# Reshaping a minibinder against methylated-DNA–protein-cysteine methyltransferase

A lone glutamate, the only acidic residue in the site, lay on a target helix among lysine and hydrophobic side chains. The target was methylated-DNA–protein-cysteine methyltransferase from Pseudomonadota, a DNA repair protein, and the binder was a 63-residue helical minibinder.

Target sequence: MDYLNRYISPLGNITLTSDGSALTGLRFGEYGEGRKKELPAFDTAKRWLDVYFKGVAPDFTPLLNLRGSGFRKAVWEILLTIPFGKTMTYGQIAACFSARMSAQAVGGAVGHNPVALIVPCHRVIGANGNLTGYAGGLDKKIRLLELEKAVFLRK

Starting binder: MSIDDVDLDDDEDFEELFANNRAARDLREFFKEAGMTPKQARQFIRNFRKLKRYFRALEAKEQ

Structure prediction before any mutation:
Amino acid sequence: MDYLNRYISPLGNITLTSDGSALTGLRFGEYGEGRKKELPAFDTAKRWLDVYFKGVAPDFTPLLNLRGSGFRKAVWEILLTIPFGKTMTYGQIAACFSARMSAQAVGGAVGHNPVALIVPCHRVIGANGNLTGYAGGLDKKIRLLELEKAVFLRK
Amino acid sequence: MSIDDVDLDDDEDFEELFANNRAARDLREFFKEAGMTPKQARQFIRNFRKLKRYFRALEAKEQ
Repeated sequence: MDYLNRYISPLGNITLTSDGSALTGLRFGEYGEGRKKELPAFDTAKRWLDVYFKGVAPDFTPLLNLRGSGFRKAVWEILLTIPFGKTMTYGQIAACFSARMSAQAVGGAVGHNPVALIVPCHRVIGANGNLTGYAGGLDKKIRLLELEKAVFLRK
Repeated sequence: MSIDDVDLDDDEDFEELFANNRAARDLREFFKEAGMTPKQARQFIRNFRKLKRYFRALEAKEQ
């Protein structure tokens, strides 16, 4: 059972979860039933969020415990390489696996990201620079990419 | 930095990557789950390293 905490961001409330030592979740909204607790993992995540929402790339990564299939974890590790203000397409991510890996399979893994912002699924865009989807809604994806001054096409 | 400088056949470098960070542990789990041979796993690692180098070069040009 995870511990939980809250953070108030310019884009709305965030729920944080931790296994006691590592961050296991970051999600917009007020979710989860867990034991609310103050933990170093939450303090680190909140410092990361403070820096991020000032429009500055954090120069550290909180300790993460990413839960999912091996394939999903591999996709999320690729996402973690995308710098602040940069993007990748679903096809570019798929190509890291093989020429035959489908962009749709990658999209499924991207959408199951348990730790939004820190694992930057919002930095993944369509082949022509189009925004395709985001678990928190396209409005949030646009606002995050604008905060980062990333290049993308609005639609 | 050039991709040609990376010794992908150096087992110590490969194992050190897995021992020293979350990425290595997550990717090793993926390789096991997918039933990859060591050669297939090394190819994925090359692609992963190429990606990291690409982004580092991109950031350096913006300074």

All structures, and every verdict on whether binding rose, fell or held, came from computation rather than measurement.

The binder's second helix lay along target residues G70 to E77, with binder R22 and E29 forming salt bridges to target E77 and K73. Its third helix ran from target C96 and F97 to the loop holding P83, K86 and M88. Each design was compared with the reference, the best sequence up to that point. Swaps always name binder residues.

## Design 1: R56K

Put simply, R56K was predicted to make the binder stick less tightly. R56, in the third helix, had no steady target contact, and the variant could not be placed reliably. The contacts did not explain the cost of so conservative a swap.

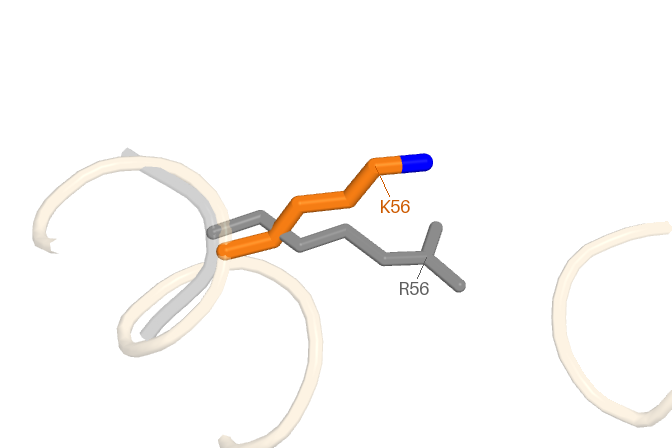
R56K, with no target residue near enough to draw; close-ups show the old side chain in gray, the new in orange and target residues in blue. Only one of the repeated predictions is pictured each time, with dashes for its possible hydrogen bonds; the description keeps to bonds found in a majority of the models.

## Design 2: E33T

With E33T, predicted affinity was severely compromised. E33, in the second helix, had rested against target S69 and hydrogen-bonded to the backbone of G70 and F71. No dependable binding mode emerged for the variant. Threonine was probably too short to replace a carboxylate that accepted bonds from exposed backbone NH groups.

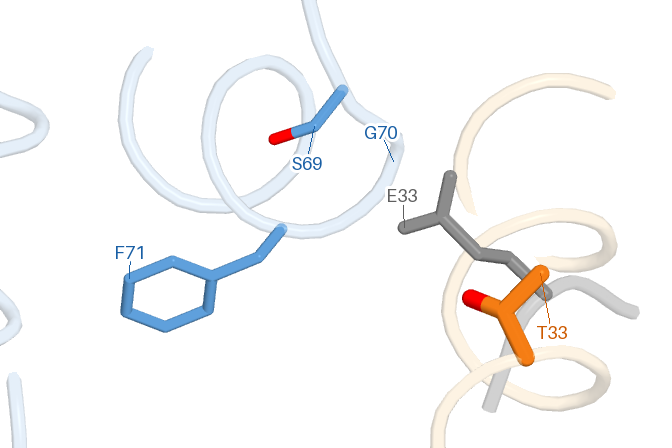
E33T beside target S69, G70 and F71.

## Design 3: F44N/L58W

F44N/L58W greatly weakened predicted affinity. In the third helix, F44 had covered target C96 and F97, while L58 leaned on K86. The new complex was too uncertain to read. Losing an aromatic ring from a hydrophobic patch was a plausible cause, but the bulky tryptophan could also have contributed.

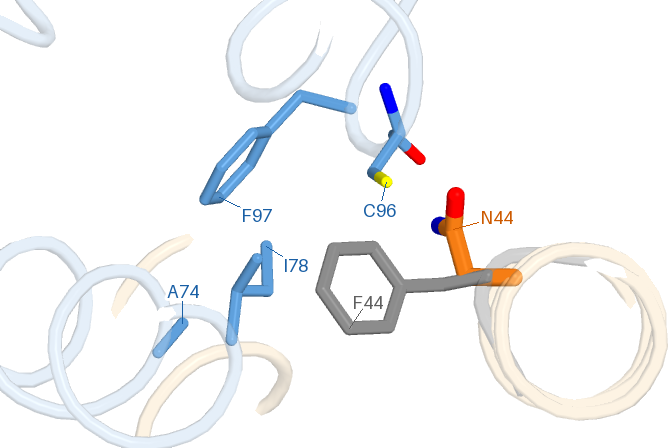
F44N, overlaid on the earlier design's pose, near target A74, I78, C96 and F97.

## Design 4: D26S/E59L

D26S/E59L made the binder stick more tightly in the model, and became the reference. D26, in the second helix, had held a negative charge close to target E77. Serine still touched K73 and E77 but presumably relieved the repulsion. In the third helix, L59 kept the old glutamate's contact with target P83 and added K86, both of which offer hydrocarbon surface. This design alone could not divide the credit.

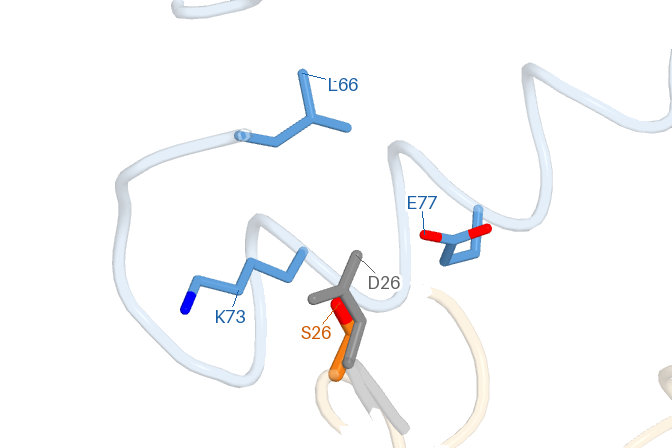
D26S among target L66, K73 and E77.

## Design 5: L51I

Predicted affinity improved with L51I, which joined the reference. Leucine, midway along the third helix, had touched target M88, whereas isoleucine reached both M88 and C96. Its branching seemed to fit better between these sulfur-containing side chains, although binder F55 lost touch with target T81.

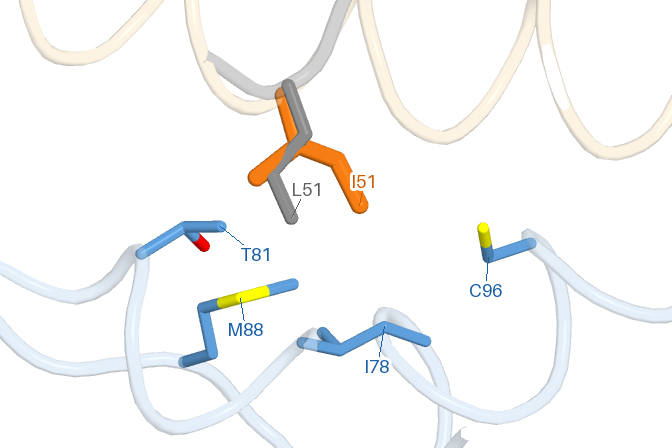
L51I with target I78, T81, M88 and C96.

## Design 6: L27I/P38K/F55W

L27I/P38K/F55W weakened predicted affinity. In the third helix, W55 added target T81 to the phenylalanine's contacts with I82, P83, K86 and M88. However, the binder shifted, I27 lacked the leucine's contact with target A74, and binder R22 lost its salt bridge to E77. Position 38 touched the target in neither form, though removing its proline might have altered the start of the third helix.

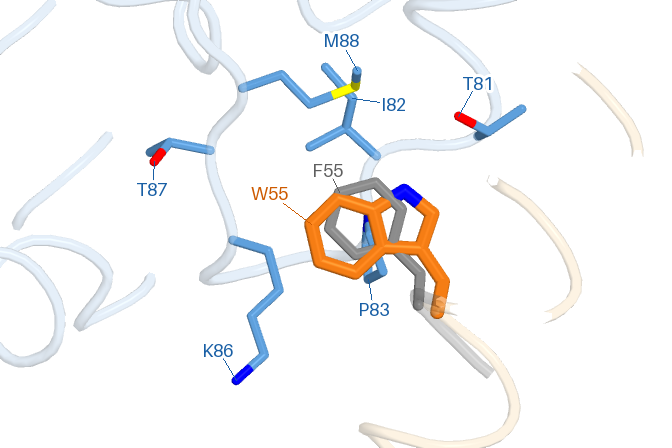
F55W against target T81, I82, P83, K86, T87 and M88.

## Design 7: R22K/F44S

Put simply, R22K/F44S was expected to loosen binding greatly, and the model found no convincing placement. R22 had lain against target L64 and L66 while pairing with E77. Lysine kept the charge but lacked arginine's broad, flat tip, and serine could hardly cover C96 and F97 as F44 had. Either loss might have been responsible.

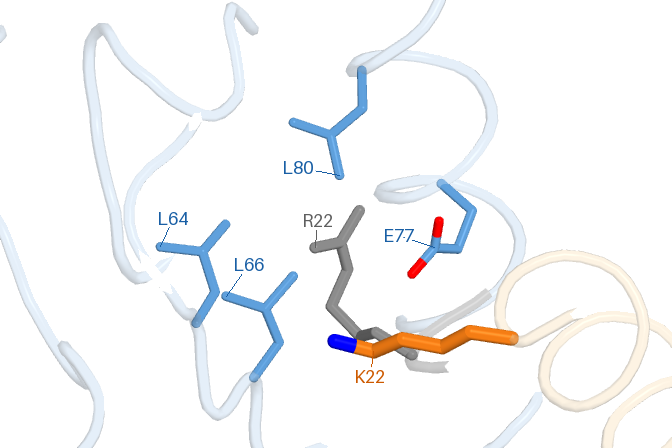
R22K near target L64, L66, E77 and L80.

## Design 8: L27I/R53L/F55W

For L27I/R53L/F55W, predicted affinity improved, and all three swaps entered the reference. W55 again spread its larger ring onto target T81, and this time I27 stayed against A74. Position 53, in the third helix, made no steady contact before or after. Design 6 had differed only in carrying P38K instead of R53L, so P38K had hurt, R53L had helped, or both.

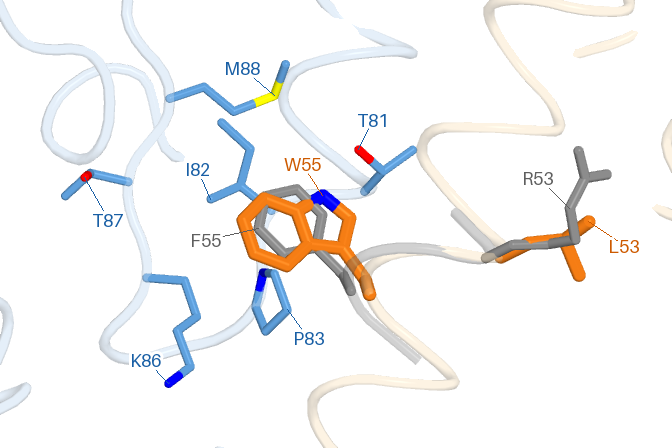
F55W and R53L, with target T81, I82, P83, K86, T87 and M88.

## Design 9: A23N

A23N sharply weakened predicted affinity. The small alanine in the second helix had sat against target E77. Asparagine instead hydrogen-bonded to the backbone of target L66 in a shifted complex, where binder R22, S26 and I27 lost their hold on E77, K73 and A74, respectively. The original arrangement probably had little room for a larger polar group.

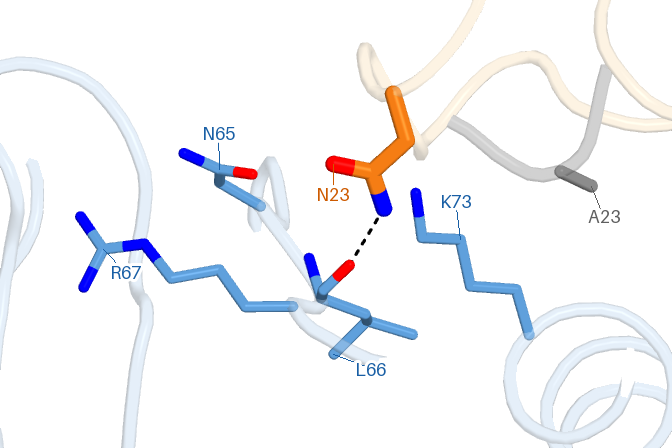
A23N, with the old binder overlaid on the new pose, near target N65, L66, R67 and K73.

## Design 10: A23N/A24P/K61A

The binder carrying A23N/A24P/K61A was predicted to stick far less tightly. N23 lost the alanine's contact with target E77, while positions 24 and 61 remained off the interface. The binder shifted and again gave up R22's salt bridge. Proline might have distorted the second helix, but A23N alone had already caused a large drop.

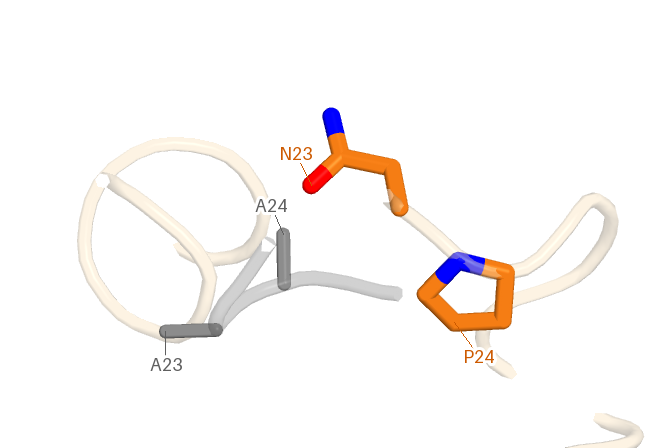
A23N and A24P, with the old binder overlaid on the new pose and no target residue within drawing range.

## Design 11: K52R

Under K52R, computed affinity was badly compromised. Both side chains touched target T81 from the third helix, and the visible loss lay elsewhere, between binder I27 and target A74. That small difference did not account for the size of the drop.

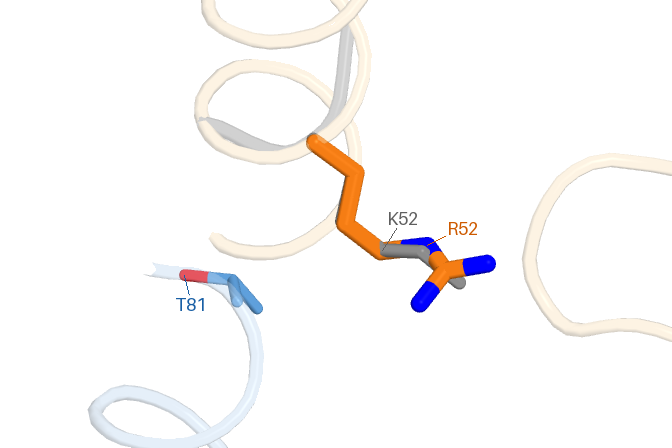
K52R next to target T81.

## Design 12: I51N

I51N greatly weakened predicted affinity. Asparagine kept the contact with target M88 and hydrogen-bonded to T81, but let go of C96. The binder shifted, and R22 and A23 parted from target E77. A new hydrogen bond apparently could not repay the loss of hydrophobic packing.

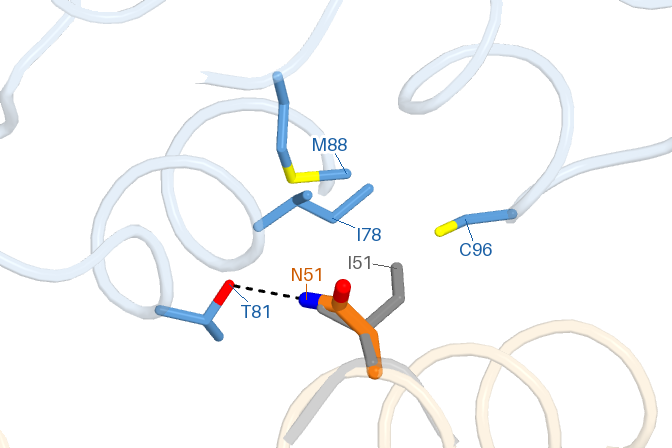
I51N among target I78, T81, M88 and C96.

## Design 13: I51S

I51S, too, was predicted to make the binder stick far less tightly, and it yielded no trustworthy complex. Serine offered little to fill isoleucine's place between target M88 and C96. With the leucine and asparagine results, this suggested that the position needed hydrophobic bulk of a particular shape.

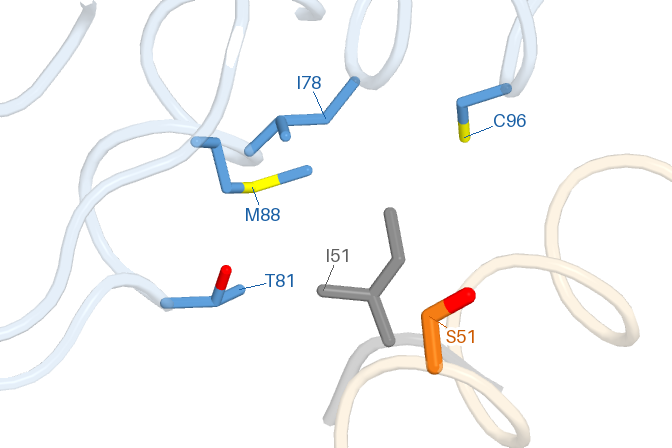
I51S, overlaid on the earlier design's pose, with target I78, T81, M88 and C96.

## Design 14: D11E/R46K/K61A

Predicted affinity fell steeply with D11E/R46K/K61A. None of these positions, one in the first helix and two in the third, had a steady target contact in either form. Yet the binder shifted and R22's salt bridge to target E77 broke. The contacts gave no reason why these swaps should have moved it.

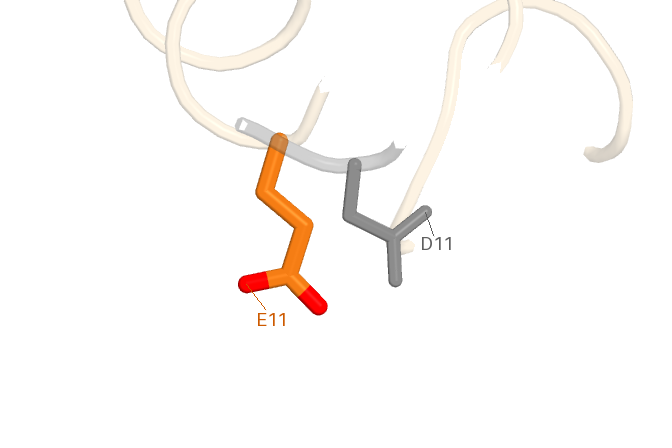
D11E, with the old binder overlaid on the new pose and no target residue close enough to show.

## Design 15: A23N/K50R

A23N/K50R strongly weakened expected affinity. As in design 9, N23 left target E77 for the backbone of L66, and the shifted binder lost contacts through R22, S26 and I27. Position 50, in the third helix, stayed clear of the target, so A23N was the likelier cause.

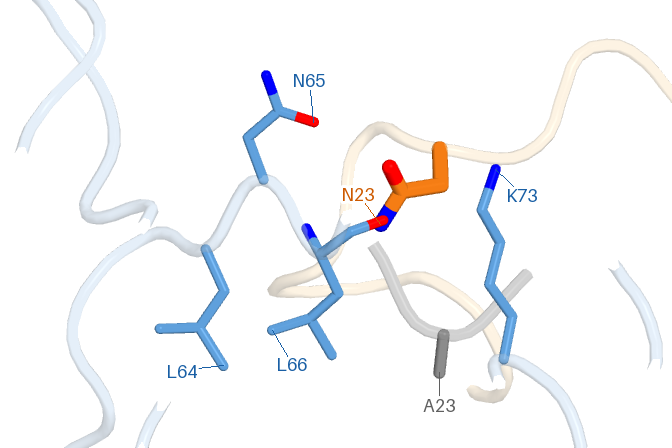
A23N, with the old binder overlaid on the new pose, beside target L64, N65, L66 and K73.

## Design 16: L59E

Put simply, L59E loosened predicted binding. Leucine had rested on target P83, whereas the restored glutamate made no steady contact, and binder E33 also stopped packing against G70. This reversal suggested that leucine, a natural partner for proline's nonpolar ring, had supplied at least part of the gain in design 4.

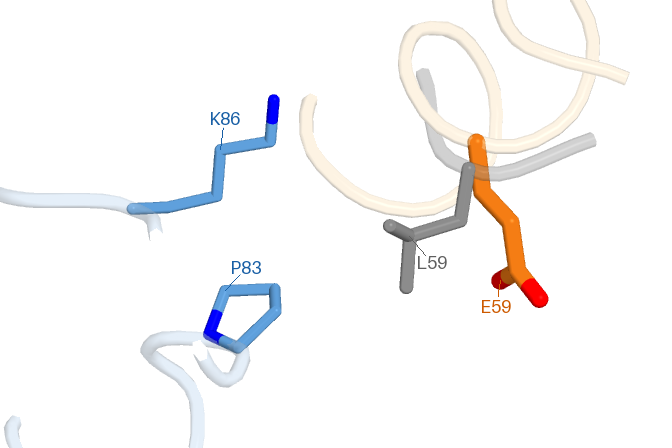
L59E near target P83 and K86.

## Design 17: R22E/S26A/E29R

With R22E/S26A/E29R, modelled affinity was severely compromised. The two charge reversals in the second helix removed the salt bridges to target E77 and K73. E22 only grazed target N65 and K73, R29 had no steady partner, and A26 touched K73 as serine had. Binder E33 also lost its hydrogen bond to G70. Mismatched charge was the likely cause, though no swap was tested alone.

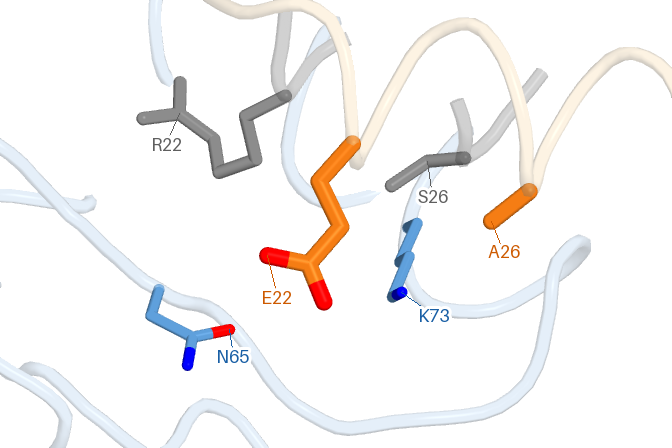
R22E and S26A, with the old binder overlaid on the new pose, near target N65 and K73.

## Design 18: E33L

E33L greatly weakened predicted affinity. Leucine merely brushed target G70 and could not form glutamate's hydrogen bonds to the backbone of G70 and F71. Binder I27 and I51 also lost contact with target A74 and M88, respectively. Together with E33T, this pointed to a need for both reach and a hydrogen-bond acceptor.

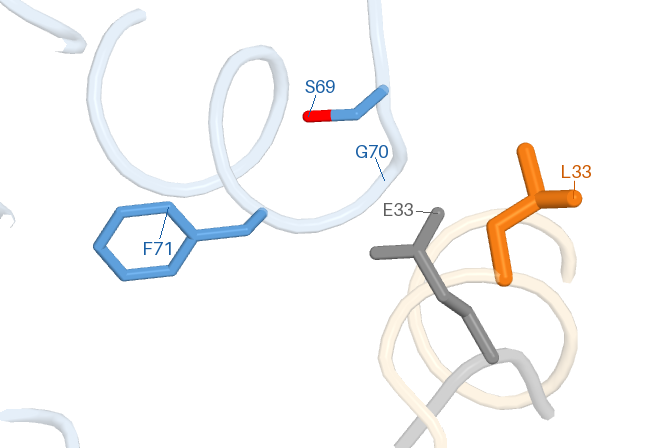
E33L beside target S69, G70 and F71.

## The final binder

Design 8 was the best overall, carrying D26S/L27I/L51I/R53L/F55W/E59L. It was predicted to bind far better than the start, with a confidently modelled interface.

Final sequence: MSIDDVDLDDDEDFEELFANNRAARSIREFFKEAGMTPKQARQFIRNFRKIKLYWRALLAKEQ

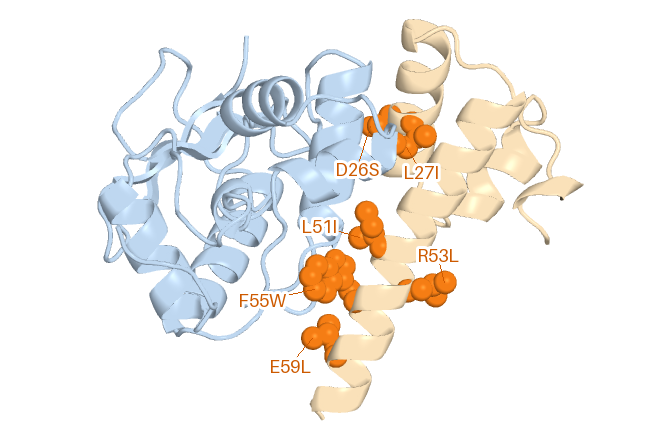
The whole final complex, with the target in pale blue, the binder in pale orange and side chains changed from the start as orange spheres.

## What the predictions favored against this target

Along the binder's second helix, the predictions favored matched polar chemistry: E33 reaching the backbone of target G70 and F71, R22 pairing with E77, and E29 pairing with K73. Near target E77, they preferred a small alanine at binder position 23 and tolerated an uncharged serine at 26.

Elsewhere the favored surface was largely hydrophobic. Binder I51 fitted between target M88 and C96, L59 rested on P83, and W55, gained only alongside other swaps, spanned T81 and the following loop. Binder F30, F44 and F48 covered the patch formed by target F71, A74, I78, C96 and F97, although F30 and F48 were never varied and F44 never alone.

The predictions disfavored asparagine at binder position 23, threonine or leucine at 33, polar residues at 51, glutamate at 59, and reversing the charges at 22 and 29 together. Even exchanging lysine and arginine at 52 or 56 lowered predicted affinity, so neither a conservative swap nor a lack of target contact guaranteed a harmless change.